Reshaping a minibinder for an excisionase family protein

A tyrosine sits on one strand of the target, offering a partner both an aromatic ring and a backbone to pair with. The target is an excisionase family DNA binding domain-containing protein from Enterococcaceae, and its partner here is an 89-residue minibinder. Every structure and binding effect described below is a computational prediction rather than a measurement.

Target sequence: MLSVEQLAQELNVTTRTIRNYLKEGKIKGTKIGGQWRFSERDIYDFLGKSDDIIVKNTAIESYVKDVPQNNEGLVTLTFSLNTESDIEFVKNKILKHFNSVYGSNQQNKSFEYQLLPRNLVRITLIGPHAYILNFGNWLTNFIELSIQNYQE

Starting binder: SYLKEILNALAAREIVEIYISNVKSDEDMLRVIDSLRKRGGKIKNIRSFENKDGKLVLQLSVERRGIPPKGKVKKIIIPKAEELLKELN

Computed backbone of the complex, before any changes:
């Protein structure tokens, strides 16, 4: 069973958000020793009924919600790719690059890949300045050198 | 079965939004993504981050390839990535 803090961490939301869900009756829990506890069933039932959590917040929306506490930033880049084959190639290379270069030191580093209409691909990077600038620079160079018909 | 839930939702032309926590490695992330793609999924969104406990989270949005979705969203939470990975063997 999870505590309020553990559930907030698993769902990537604040403890205040969990407490608001309790007040609103959106999530069911059990008080044990005066503390709220949540079973896997409680969590599963909550997520089946609610559209308010996790998948509604893009990386951009999550970043602008709060003021950053550290020297960090956000880079968002959109690429027009002409074919599904190019899209799959870029997706796989981005994932491999992130994992091979940053895999052992992923603290405070994240990325989001979005497939948009008309074969647009948006990549959003959040983290330390060196991370977002180095990865962002690699990404633009990689696409320019590797994808035929790419146009800025 | 998580995989069965995912595939049934795709067959019904629903948008499948998947939250997977406790991913042990980047290779496991790629395996999940590639397996869903090979099973007819069109990956619309991938979000990856490390939570406060140092555990990797993979969030996905998946549609059925080649057919517009009907707009209904199916949300699937997988607290332990290993359970899905066992099904992908």

Each mutant is built from the current lead, the best binder so far, and compared with it.

1. Problem: Could L to Q at position 30, N to F at 51 and L to A at 56 cost the binder some grip? Solution: Yes, the predicted grip loosens sharply, leaving no reliable binding arrangement. In the current lead, L30 on helix 2 rests against target L95, L56 grazes target Q106, and N51 has no steady partner. Polar glutamine may spoil the leucine pairing, though the other changes could contribute.

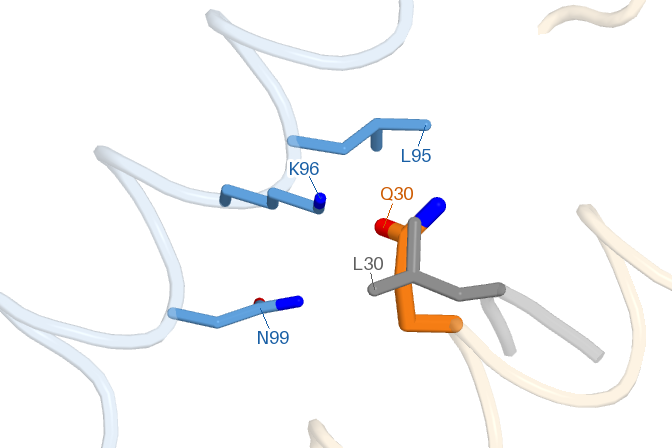
L to Q at position 30, overlaid on the earlier pose, with the old side chain gray, the new one orange and target L95, K96 and N99 blue. Each close-up shows one of several predicted models, with close polar atoms joined by dashes; the text goes by what most predictions agree on, which may be fewer bonds.

2. Problem: Does combining E to D at position 17 with I to R at both 43 and 46 weaken or strengthen binding? Solution: It greatly weakens predicted binding, and no convincing complex forms. Binder I46, on strand 2, lies against target K91 and Y113 and pairs backbones with Y113. Binder I43 brushes the same patch, while E17 makes no lasting contact. Arginines plausibly bring unwelcome positive charge beside the target's lysine.

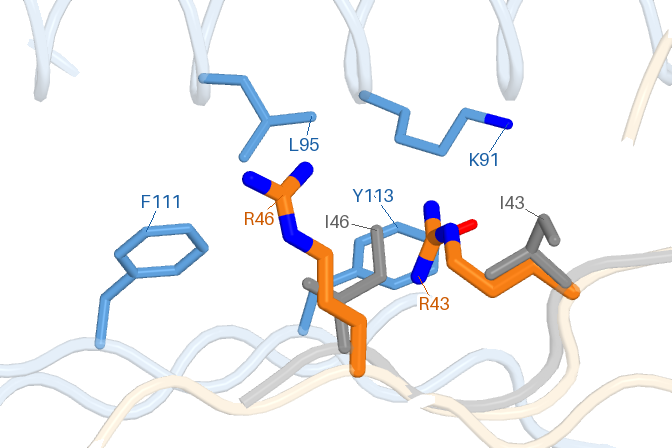
I to R at positions 43 and 46, overlaid near target K91, L95, F111 and Y113.

3. Problem: Were the binder to carry A to D at position 11 and L to I at 88, how would it fare? Solution: Likely on par with the current lead. These positions, on helices 1 and 3, have no steady target contact before or after. Neither change is kept.

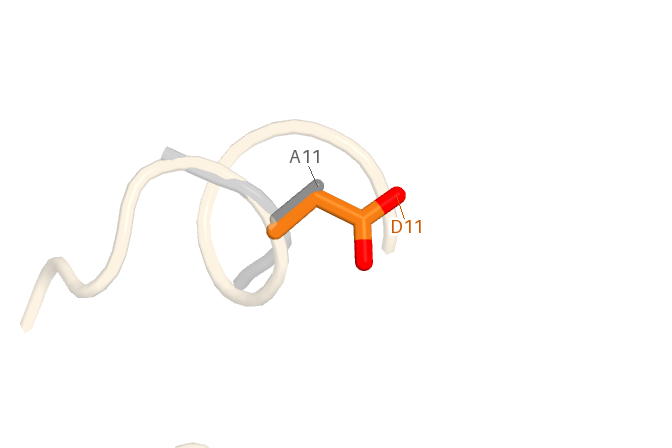
A to D at position 11, with no target residue close enough to draw.

4. Problem: How do Y to I at position 19, D to Y at 26 and I to R at 46 rate? Solution: Very harmful, by prediction. With no dependable fit, the mutant puts in doubt binder Y19's contact with target I54, D26's with target N99 and Q106, and I46's with target Y113. Arginine at 46 is again a suspect, but is never tested alone.

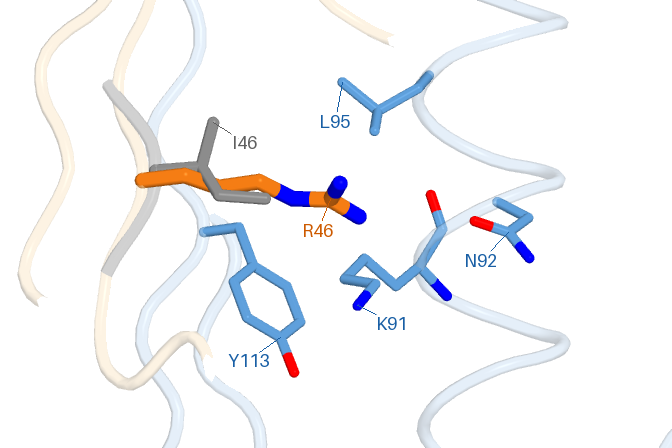
I to R at position 46, overlaid near target K91, N92, L95 and Y113.

5. Problem: Could K to W at position 44 and K to H at 52 loosen the binder's hold? Solution: Yes, the modelled hold is far weaker, and placement becomes uncertain. Binder K44 leans on target L115 and pairs with its backbone, whereas loop residue K52 has no regular partner. A bulky tryptophan may disturb that strand pairing.

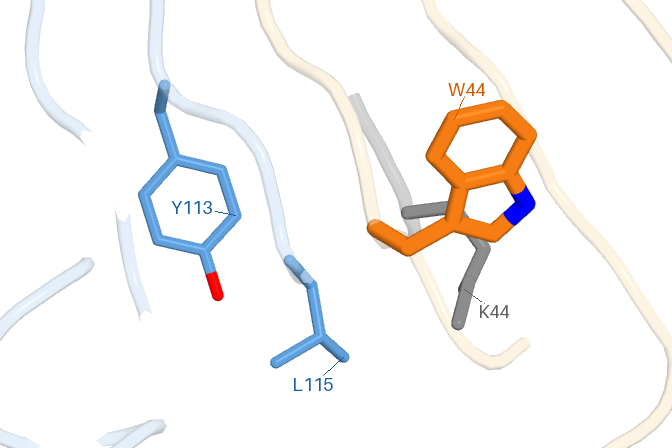
K to W at position 44, overlaid near target Y113 and L115.

6. Problem: Do E to D at position 17, K to E at 44 and Q to R at 59 weaken or strengthen binding? Solution: They weaken computed binding severely, and the mutant finds no clear seat. Binder K44, the partner of target L115, reverses charge, while Q59, which skims target I54 and V55, becomes positive. The contacts do not reveal which change matters.

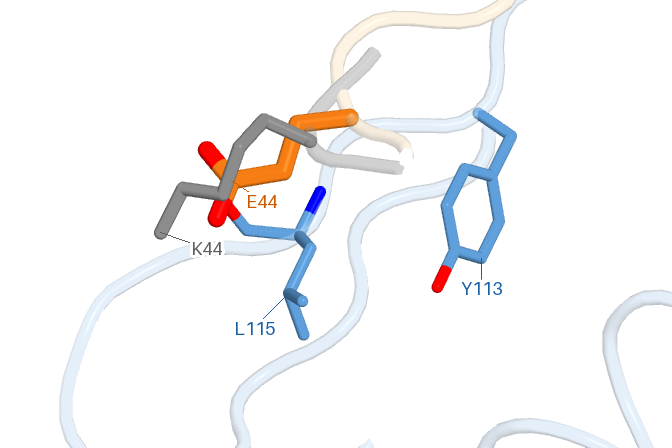
K to E at position 44, overlaid near target Y113 and L115.

7. Problem: How would the binder fare with K to Y at position 75 alone? Solution: Likely far worse than the current lead, with no trustworthy bound structure. Binder K75, on strand 4, only grazes target L47, which hardly explains the loss. Its positive charge may suit the nearby target D51 and D52.

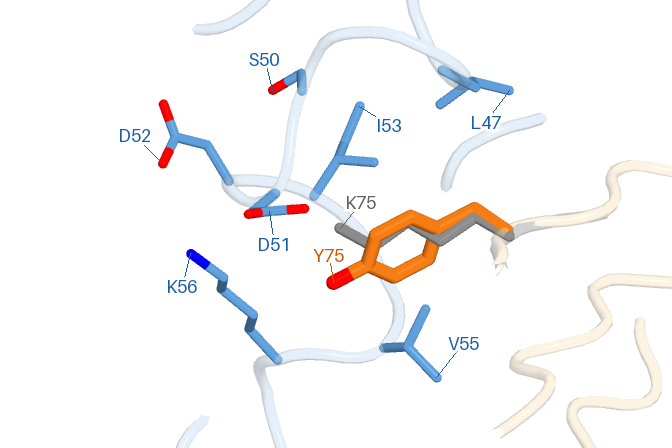
K to Y at position 75, overlaid near target L47, S50, D51 and D52.

8. Problem: How does D to S at position 26 rate? Solution: Strongly beneficial, by prediction. On binder helix 2, aspartate touches target N99 and hydrogen-bonds to Q106, whereas serine both touches and hydrogen-bonds to N99. Binder L30 now reaches target N99, I46 meets target L95 and K74 bonds to target Y44, although S48 stops pressing against target F111. A smaller, uncharged side chain probably lets the helix settle closer. This mutant becomes the current lead.

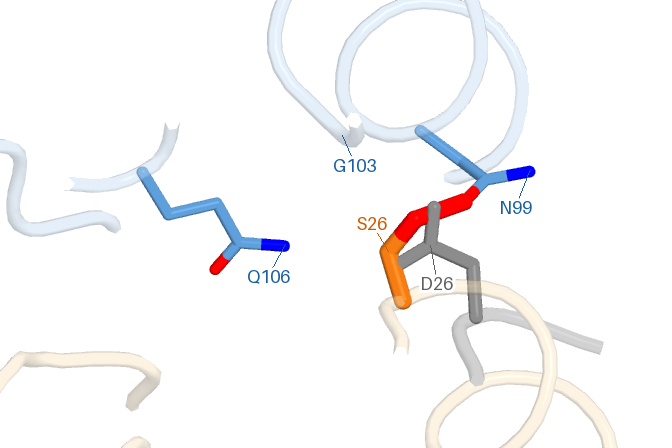
D to S at position 26, beside target N99, G103 and Q106.

9. Problem: Could L to S at position 30, I to P at 46 and K to I at 75 cost some grip? Solution: Yes, a great deal of predicted grip, and no clear fit remains. Binder L30 and I46 both cover target L95, while K75 skirts the region around target D51. Serine offers less hydrophobic surface, and proline lacks the backbone hydrogen used in strand pairing, so several causes are plausible.

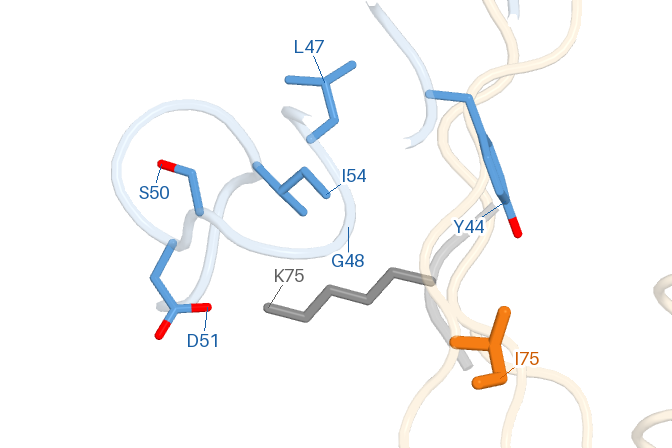
K to I at position 75, overlaid near target Y44, L47, G48 and D51.

10. Problem: Do M to T at position 29, R to K at 37 and I to Y at 43 weaken or strengthen binding? Solution: Modelled binding weakens drastically, leaving the complex unresolved. In the current lead, M29 has no steady target contact, R37 brushes target E88 and K91, and I43 skims target Y113 and L115. Such light contacts do not explain the result.

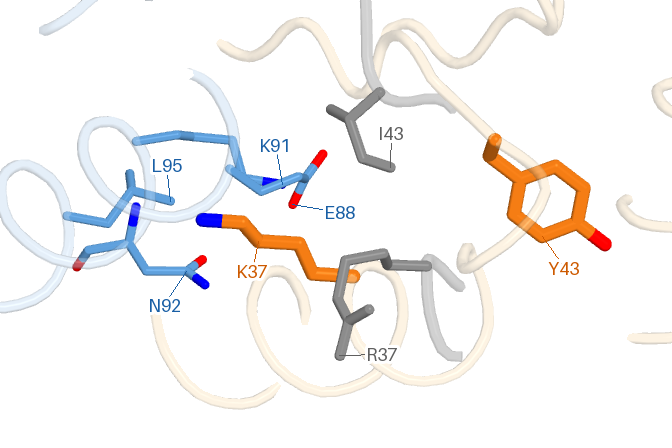
R to K at position 37 and I to Y at 43, overlaid near target E88, K91 and L95.

11. Problem: Were the binder to carry Y to R at position 2 and S to Y at 26, how would it fare? Solution: Likely worse than the current lead. Binder Y26 touches target F98, N99 and G103 but lacks serine's hydrogen bond, and position 2 loses a faint contact with target E40. Binder L56 and K74 also lose contacts with target Q106 and Y44, respectively. The large ring may prop the interface open.

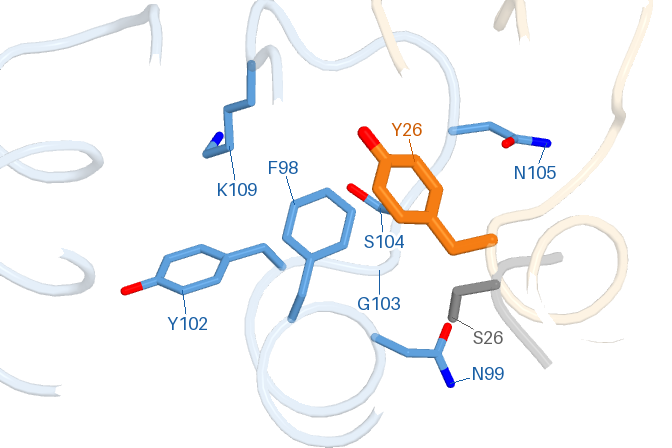
S to Y at position 26, beside target F98, N99 and G103.

12. Problem: How do E to K at position 17, N to Y at 45 and D to A at 53 rate? Solution: Beneficial, by prediction. Binder K17 lies against target I54 and V55, where glutamate has no steady contact. Binder N45 only grazes the target strand, but Y45 covers target E112 and Q114 and hydrogen-bonds to E112. Position 53 touches target Q9 either way. Broader coverage probably outweighs the lost bond between binder K74 and target Y44. All three changes carry forward.

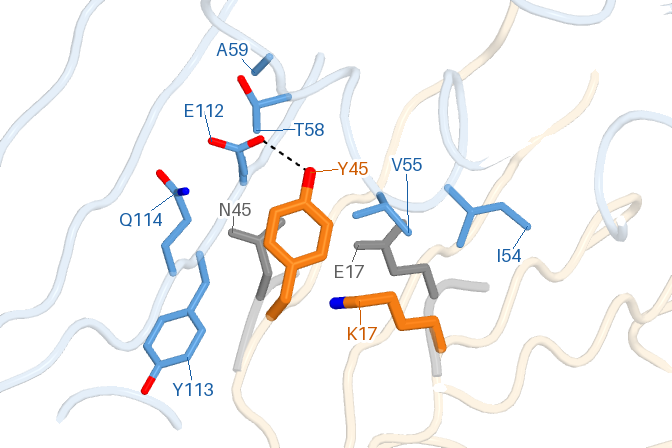
N to Y at position 45 and E to K at 17, beside target I54, V55, E112 and Q114.

13. Problem: Could R to H at position 37 and I to V at 43 cost some grip? Solution: No, the predicted grip stays about as before. Binder H37 rests on target E88, which arginine merely brushes, while V43 stays marginal and K75 eases off target G48. These small shifts may cancel, and neither change is kept.

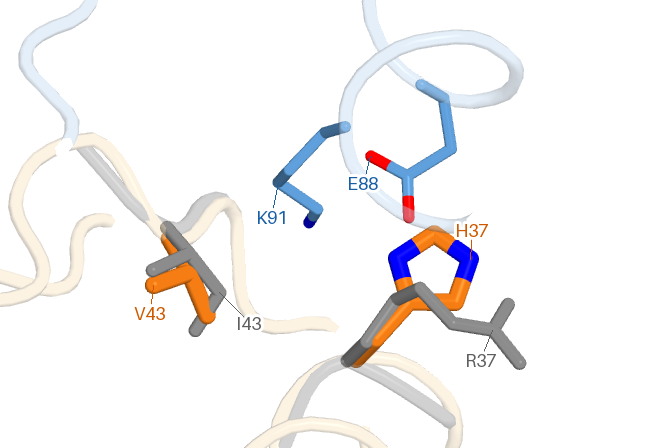
R to H at position 37 and I to V at 43, beside target E88 and K91.

14. Problem: Do I to G at position 46 and N to R at 51 weaken or strengthen binding? Solution: They greatly weaken expected binding, with no credible fit. Glycine removes the side chain covering target L95 and Y113 and tends to loosen strands. However, the current lead's N51 touches target E10 and N12 and bonds to E10's backbone, so either change could be responsible.

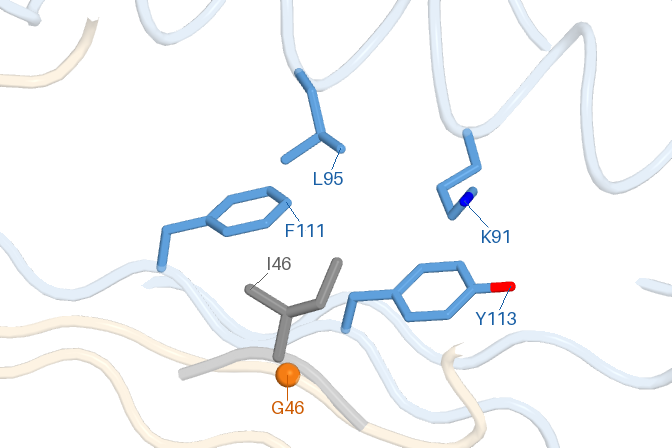
I to G at position 46, overlaid near target K91, L95, F111 and Y113.

15. Problem: How would the binder fare with R to E at position 37 and L to I at 56? Solution: Likely better than the current lead. Where arginine only skims target E88 and K91, glutamate forms a salt bridge with K91, which may outweigh repulsion from E88. Position 56 keeps touching target Q106. Binder S26 also meets target F98, while S48 and E50 gain hydrogen bonds to target Q106 and N108, respectively. Neither change is tested alone, and both are kept.

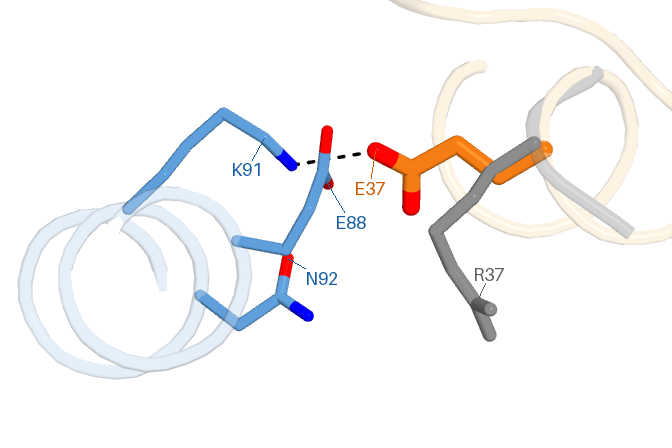
R to E at position 37, beside target E88, K91 and N92.

Mutant 15 is the overall best, predicted to bind far better than the start. It carries K17, S26, E37, Y45, A53 and I56.

Final binder: SYLKEILNALAAREIVKIYISNVKSSEDMLRVIDSLEKRGGKIKYIRSFENKAGKIVLQLSVERRGIPPKGKVKKIIIPKAEELLKELN

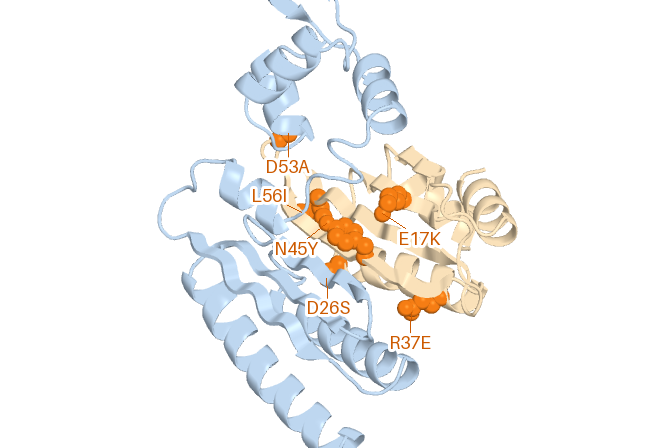
The final complex, with the target pale blue, the binder pale orange and side chains that differ from the start as orange spheres.

What does this target want? The predictions favor a binder strand whose positions 44, 46 and 48 pair with target L115, Y113 and F111, with lysine at 44 and hydrophobic I46 joining L30 over target L95. Single changes give the clearest support for small, polar serine at 26 and for lysine over tyrosine at 75, where it finally forms a salt bridge with target D51. Grouped changes suggest tyrosine at 45, a long lysine at 17 and an acid at 37 facing target K91. The predictions argue against aspartate or bulk at 26 and, less certainly, against polar residues at 30, tryptophan or glutamate at 44, large residues at 43, and arginine, proline or glycine at 46.